# Nanobody substitutions against UPF0235 protein DEO34_05110

The target was UPF0235 protein DEO34_05110 from Gammaproteobacteria.

Target sequence: MSVRNIQFSLRPRIIKEFFALHKNGDELPVWLIWKHEGWLVQLAIRSGARETRADGVLNDRLKLFVKAPPIEGRANQTIIAAIAEAVDTTRSGVQLVSGLKSKQKSVRIELPREAGMRLSQQLASIGH

Starting nanobody, numbered sequentially along the chain: QVQLVESGGGLVQAGGSLRLACIASGRTFSIDRVAWFRQAPGKEREFVAAIGWALGKTYYGESVKGRFTISRDNAKNTVYLQMNRLKPEDTAVYFCAAAESHGYPADNPAGYAFWGQGTQVTVSS

Predicted complex (target, then binder):
Amino acid sequence: MSVRNIQFSLRPRIIKEFFALHKNGDELPVWLIWKHEGWLVQLAIRSGARETRADGVLNDRLKLFVKAPPIEGRANQTIIAAIAEAVDTTRSGVQLVSGLKSKQKSVRIELPREAGMRLSQQLASIGH
Amino acid sequence: QVQLVESGGGLVQAGGSLRLACIASGRTFSIDRVAWFRQAPGKEREFVAAIGWALGKTYYGESVKGRFTISRDNAKNTVYLQMNRLKPEDTAVYFCAAAESHGYPADNPAGYAFWGQGTQVTVSS
């Protein structure tokens, strides 16, 4: 039995991740998360706008102006319909999963994991 | 159930313009997309244009891009097709169609559950 300490060096095995990032495609925004076999979209909502449109990031959430009166339920329906149109999917594949009465909402989209980069672009471009 | 009624068809000289309207009634809250298709005698149905109900995202067939403009007025449940610089090959029956989903390609007639009766457009030389 050798009590000789086998030196471990783990440093470079982790660092070559840049090929994995490049090979796997792209970085996703912090507001778009793959979770529970679907996509979770973190939104910061501003209702009462003239047009529904994305407007960058606010507090790590996609900022979304929503063309709807500030009447409970109308903004949520508008958000679901707009997202479904933006990403070319069914309304039933888009679900509000938190923030029913909050300006901070989370929406789930039932699309494959491979759709991530496309979804990020489609969502960030709403109204443009 | 959704009902669609087209109007605005007619006879026009080549180079002219025409505006079609498609008025939706019934359960219109379920509409996600409205499209125009056309069919000339002896030919297959051709996609013309479509518009999304929530965002107004537009789609055009290659043969009409740049000449035709689709628009909507959600308050009136109406979709318009402005057709400019008309050619004799634009002669066809124009059908309005509505889809309850964005899950099919905009140019695929299988995605459209409701269809109007059609309106004739005739472009003379």

All structures and binding effects here were computed rather than measured.

## Round 1: D32E, A54G, L55F and G103S

With these substitutions, the starting design, which served as the first reference, was predicted to remain the better binder. The variant could not be placed reliably on the target.

Originally, binder D32 formed a salt bridge with target R91, while A54 and L55 in CDR2 rested against a target helix and hydrogen-bonded through their backbones to its E85. Phenylalanine may have crowded the leucine's site, or glycine loosened the loop, but neither was tested alone.

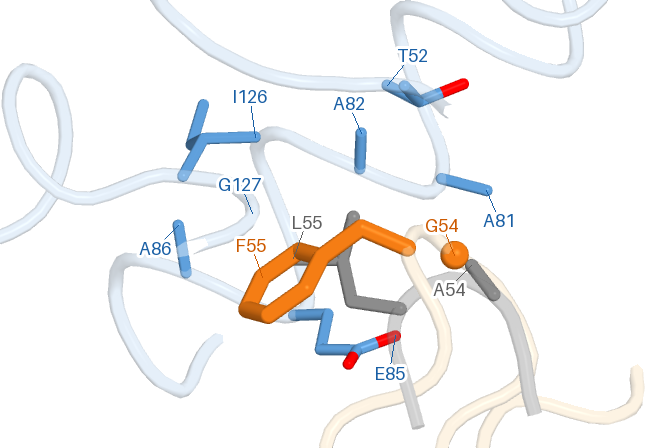
L55F and A54G near target T52, A81, A82, E85, A86 and I126, with old side chains gray, new ones orange and target residues blue. The close-ups each come from a single predicted structure, whose polar contacts are dashed; some don't hold up in repeat predictions, and the text doesn't count them.

## Round 2: H102F

With H102F installed, the nanobody was predicted to be an inferior binder. The CDR3 histidine had lain against target A84, E85, D88 and T89. Phenylalanine keeps a flat ring but gives up the polar nitrogens. No dependable complex emerged, so the contacts could not explain the setback in this background.

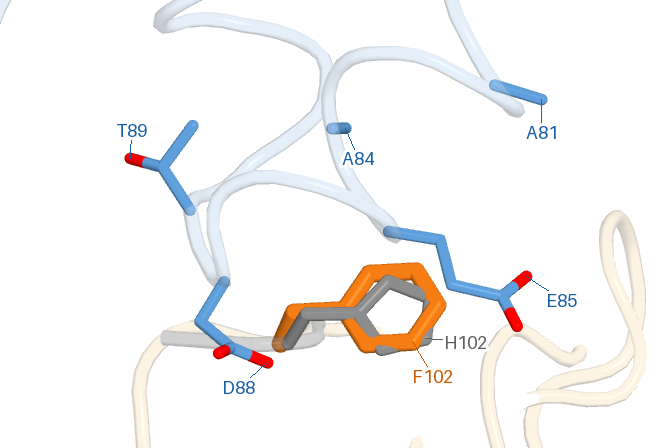
H102F beside target A81, A84, E85, D88 and T89.

## Round 3: W53Y

In this binder, W53Y greatly boosted predicted binding, and the variant became the reference. The CDR2 tryptophan had only grazed target E85, whereas the tyrosine made a backbone hydrogen bond to it. Neighbouring binder A54 also gained packing against E85, although binder R33 lost its salt bridge to target D88.

Since the new bond came from the main chain, the smaller ring probably helped by letting the loop settle around the glutamate.

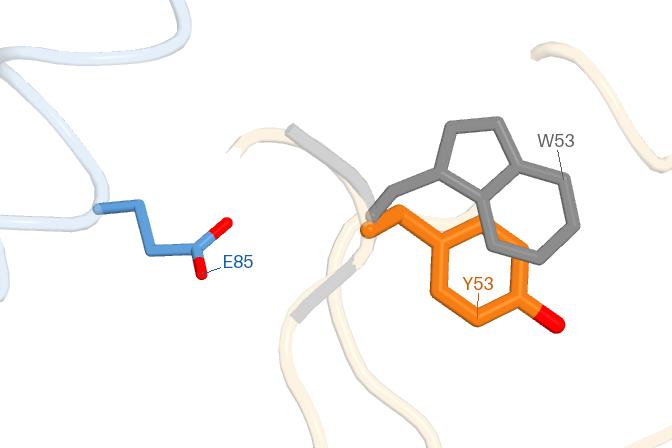
W53Y beside target E85.

## Round 4: Y53W, A54V, K57R and H102F

Predicted binding after these substitutions was much weaker, with no trustworthy model of the complex. Restoring tryptophan undid the previous round's gain and plausibly contributed.

Binder K57 had also been heavily involved, bonding to target E85 and the A86 backbone and forming a salt bridge with D88. Arginine preserves the charge but changes its shape and reach. Its effect could not be separated from the others.

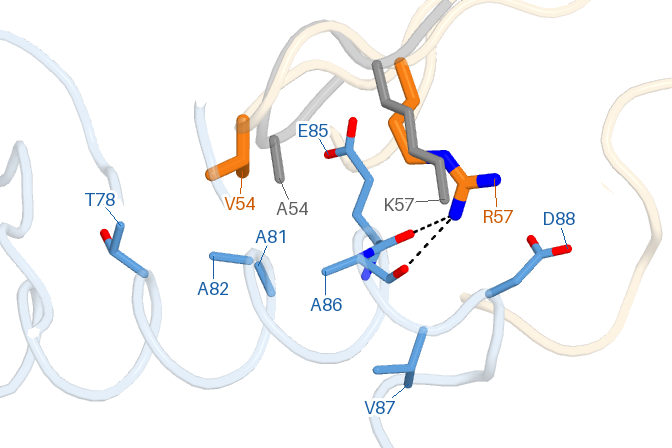
K57R and A54V near target A81, A82, E85, A86 and D88.

## Round 5: S101T

With S101T, the reference was predicted to remain the better binder. Serine and threonine at this CDR3 position both just brushed target T90. The added methyl group brought no new interaction, and the contacts did not explain the decline.

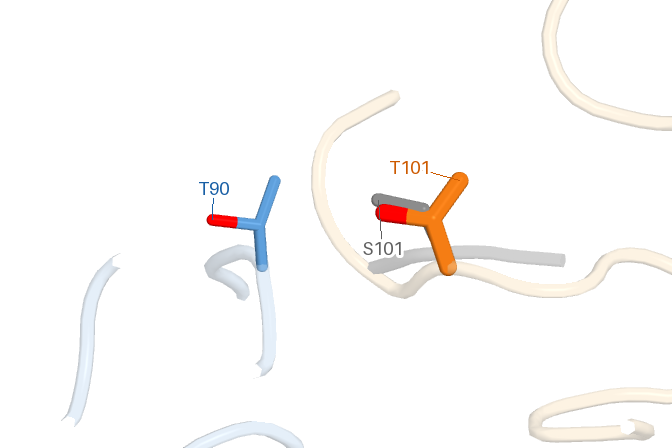
S101T beside target T90.

## Round 6: H102F

With H102F installed, now alongside Y53, the nanobody was predicted to be a roughly equivalent binder, and the reference was kept. Phenylalanine retained the packing against target A84, E85 and D88, while the contact with T89 became a hydrogen bond between backbones. Binder R33 regained its salt bridge to D88.

The same substitution had hurt alongside W53, suggesting that its effect depended on how CDR2 sat.

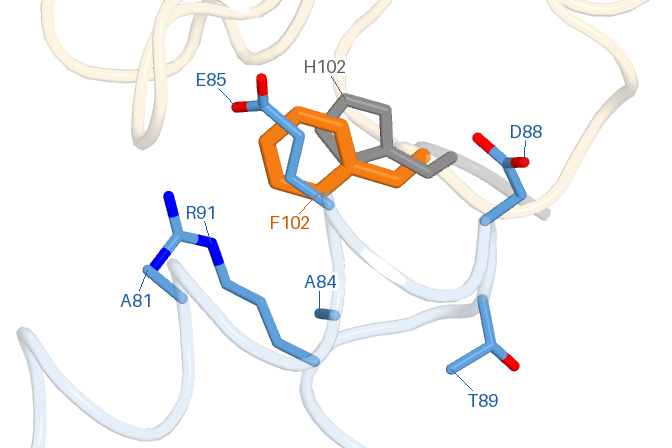
H102F among target A81, A84, E85, D88, T89 and R91.

## Round 7: D32T, A54V, H102A and Y104A

In this binder, these substitutions sharply reduced predicted binding and left its placement uncertain. D32T removed the charge that paired with target R91, and H102A removed the ring lying across target A84 to T89. A54V added bulk against the helix, while binder Y104 had no consistent contact to lose. The missing charge and ring were plausible causes, though neither was isolated.

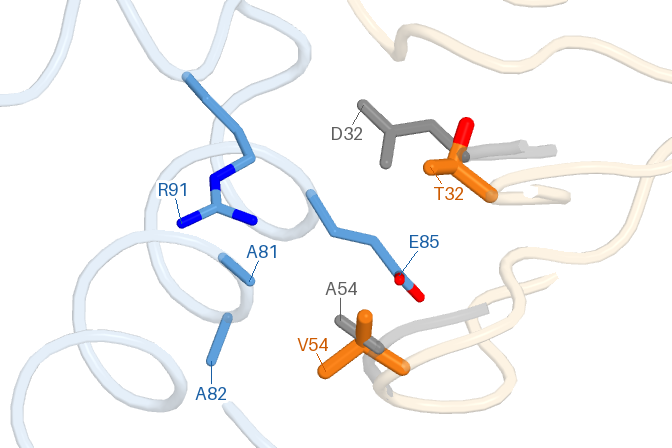
A54V and D32T near target A81, A82, E85 and R91.

## Round 8: D32Y, L55K, Y59H and G103V

Binding after these substitutions was predicted to be far weaker, and no convincing complex formed in the model. Binder L55 had nestled among target T52, A82, E85, A86 and I126, a largely nonpolar site where burying a lysine charge would probably be costly.

D32Y also removed the charge facing target R91, Y59H replaced a hydrogen-bond partner of target D88, and G103V added bulk near the target loop. Any of these could have contributed.

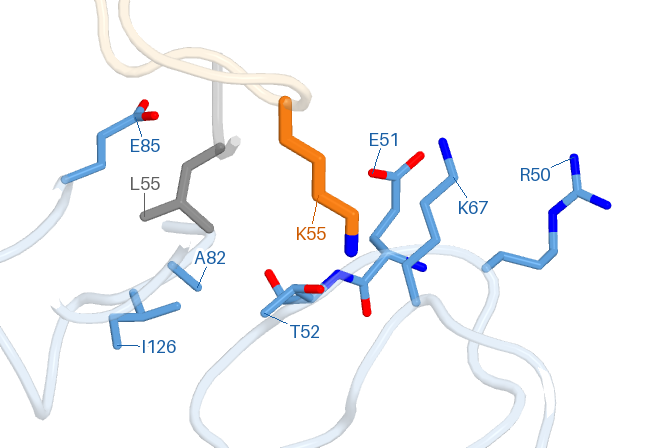
L55K, with the variant laid onto the earlier design's pose, near target R50, E51, T52, K67, A82, E85 and I126.

## Round 9: Y104T

With Y104T, the reference was outperformed in the prediction, and the variant replaced it. Neither residue made a lasting contact with the target, so the contacts did not account for the gain. Removing a large ring may have helped CDR3 adopt a suitable shape.

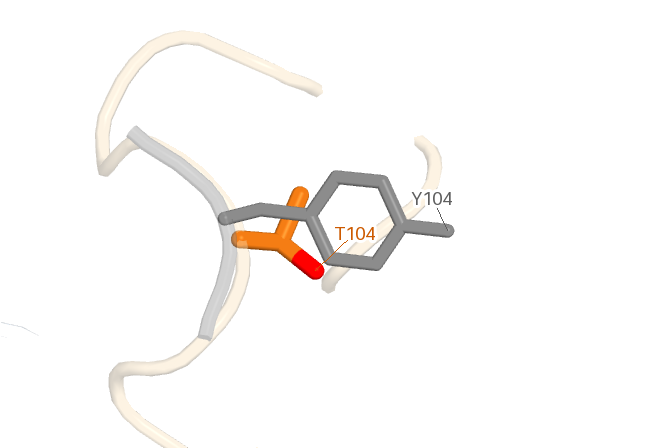
Y104T, with no target residue close enough to be drawn.

## Round 10: S101T

With S101T installed on the T104 background, the nanobody was again predicted to be an inferior binder. Both residues made only glancing contact with target T90. Threonine's branched side chain restricts the backbone more than serine does, which might explain the repeated result.

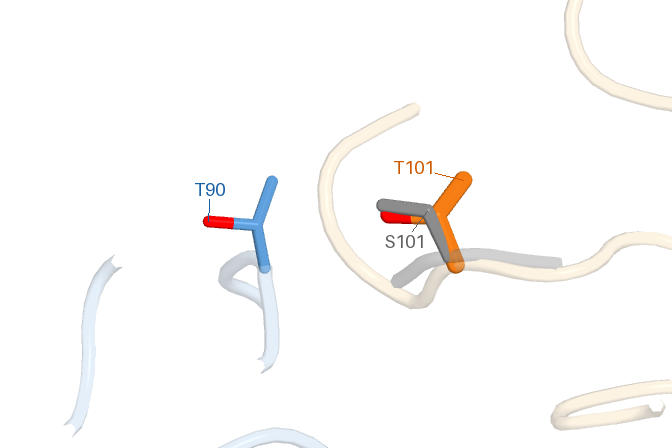
S101T next to target T90.

## Round 11: D32S, G52D, L55R and G56F

In this binder, these substitutions greatly reduced predicted binding, and the model found no reliable docking arrangement. G52D put an acid close to target E85, inviting repulsion, and L55R put a charge into the leucine's nonpolar site.

G56F added a ring where the binder's backbone bonded to E85, and D32S gave up the salt bridge to target R91. With so many liabilities, no single cause stood out.

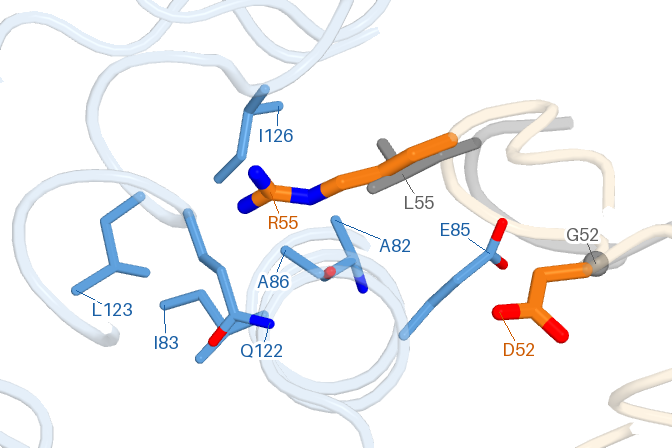
L55R and G52D, with the variant laid onto the earlier design's pose, near target A82, E85, A86, Q122 and I126.

## Round 12: F29Y, Y53F, A54V and S101D

Predicted binding after these substitutions was weaker, although the binder still docked. Binder F53 and V54 kept their backbone bonds to target E85, but the valine leaned against A81 and A82 where alanine had touched A81 and E85. That shift suggested a poorer fit for a branched residue.

Binder Y29 lost the faint contact that phenylalanine had with target R91, and D101, like serine, only skimmed target T90. The loss could not be assigned to one substitution.

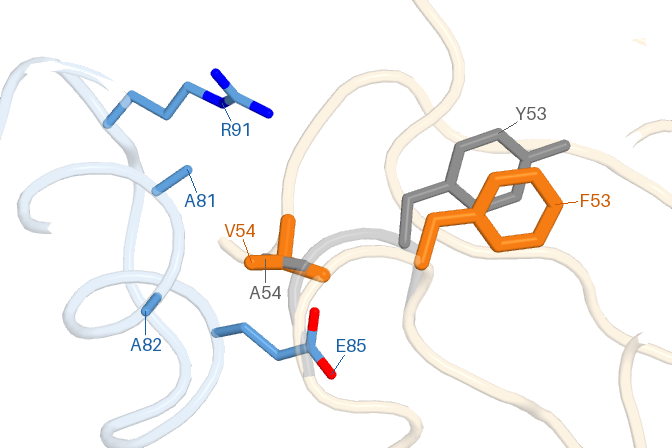
A54V and Y53F near target A81, A82, E85 and R91.

## Round 13: Y53F, H102F, T104G and N108D

With these substitutions, the reference was predicted to be outperformed, and all of them were carried forward. Binder G104 formed a backbone-to-backbone hydrogen bond with target D88 that threonine had not made, perhaps because glycine allows a wider range of backbone angles.

Binder F102 lay against target A81, A84 and E85, trading the histidine's D88 contact for a nonpolar one, and binder R33 recovered its salt bridge to D88. F53 kept the backbone bond to E85, so that bond did not need the tyrosine hydroxyl. Binder position 108 stayed clear of the target. The credit belonged to the combination.

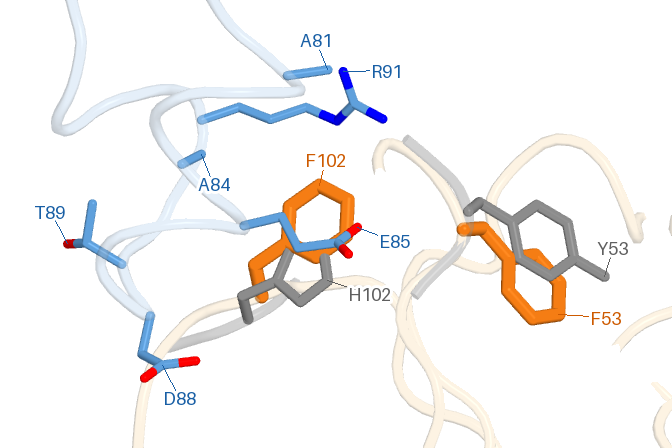
H102F and Y53F near target A81, A84, E85, D88, T89 and R91.

## Round 14: R33Y, A54T, G56N and G104V

With these substitutions installed, the nanobody was predicted to be a far inferior binder. Target D88 lost both its salt bridge to binder R33 and its backbone bond to G104. The replacements, Y33 and V104, only brushed target E85 and T90, respectively.

Binder T54 shifted toward target A82, as valine had. T54 and N56 kept their backbone bonds to E85, but F53 lost its own. The damage probably came from loosening the hold on both acidic residues.

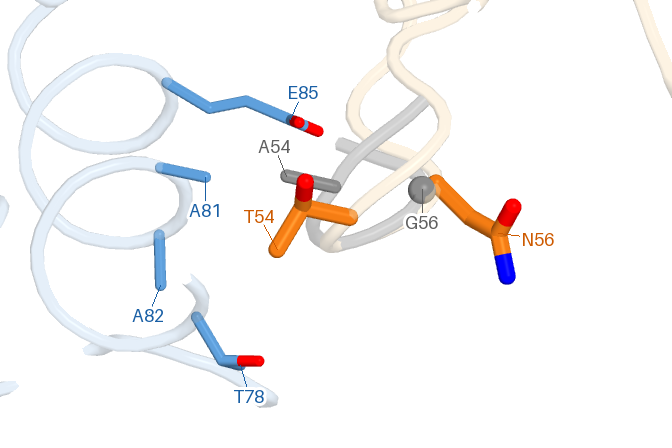
A54T and G56N near target T78, A81, A82 and E85.

## Round 15: D32K, R33K, L55Y and S101K

In this binder, these substitutions cut predicted binding sharply, leaving no credible bound model. D32K placed a positive charge opposite target R91, probably turning attraction into repulsion. R33K shortened a partner of target D88, L55Y brought a large ring into the leucine's site, and S101K added charge near target T90. Their separate effects were unresolved.

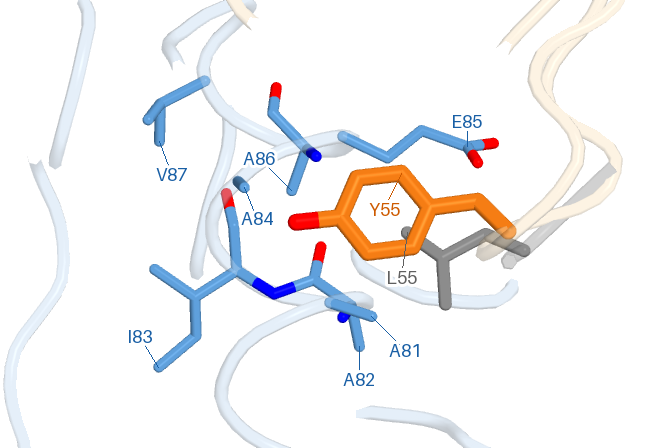
L55Y, with the variant laid onto the earlier design's pose, beside target residues A81 to V87.

## Round 16: A54G, F102H, G104L and P105R

Binding after these substitutions was predicted to be much weaker, and the complex could not be modelled with confidence. A54G and F102H both altered binder side chains touching target A81 and E85. G104L may have disfavored the backbone shape that reached target D88. Binder P105 had no persistent target contact, but replacing it could have loosened CDR3.

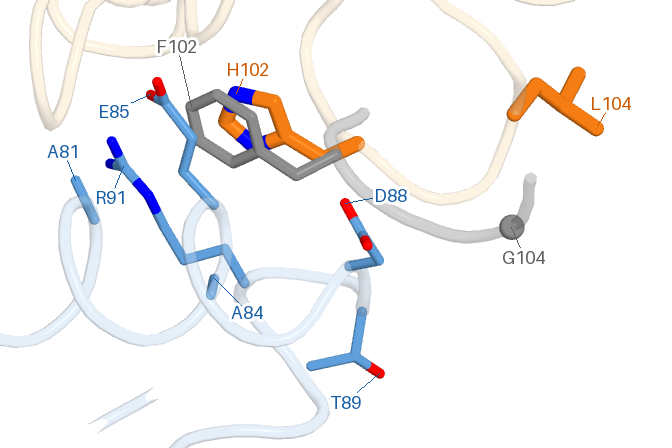
F102H and G104L near target A81, A84, E85, D88, T89 and R91.

## The final design

The best design came from round 13. It carried W53F, H102F, Y104G and N108D relative to the start, and was predicted to bind far better, with a confidently modelled interface.

Final sequence: QVQLVESGGGLVQAGGSLRLACIASGRTFSIDRVAWFRQAPGKEREFVAAIGFALGKTYYGESVKGRFTISRDNAKNTVYLQMNRLKPEDTAVYFCAAAESFGGPADDPAGYAFWGQGTQVTVSS

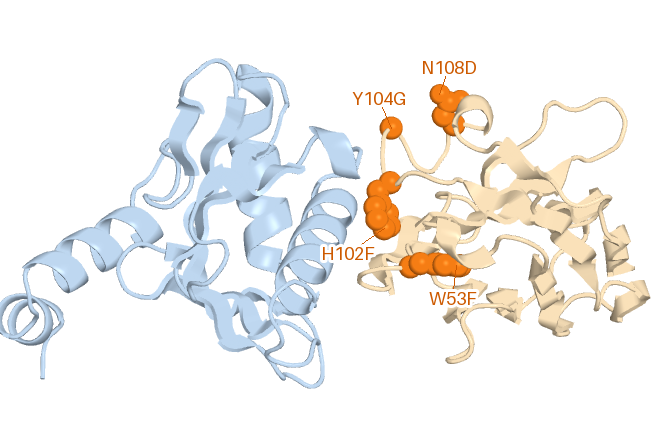
The final complex, with the target pale blue, the binder pale orange and side chains that differ from the start shown as orange spheres.

## What this target wants from a binder

The predictions favored a CDR2 backbone wrapped around target E85, with hydrogen bonds from binder positions 53 to 57. Position 53 did best with tyrosine or phenylalanine in place of tryptophan. The best designs kept alanine at 54, glycine at 52 and 56, and leucine at 55 in the site bounded by target T52, A82, A86 and I126.

They also favored complementary charges, with binder D32 facing target R91, and binder K57 and R33 facing target D88, supported by a hydrogen bond from Y59. The R33 bridge was dispensable in some improved designs. In CDR3, position 102 suited a flat ring against target A84 and E85, with phenylalanine's value depending on the background. Position 104 did better with threonine than tyrosine, and glycine there reached the D88 backbone.

The clearest things to avoid were tryptophan at binder position 53 and threonine at 101, each compared in isolation. Charged or aromatic residues at 55, branched residues at 54 and replacements for D32 also accompanied weaker predicted binding, but only in combinations, so those warnings are less certain.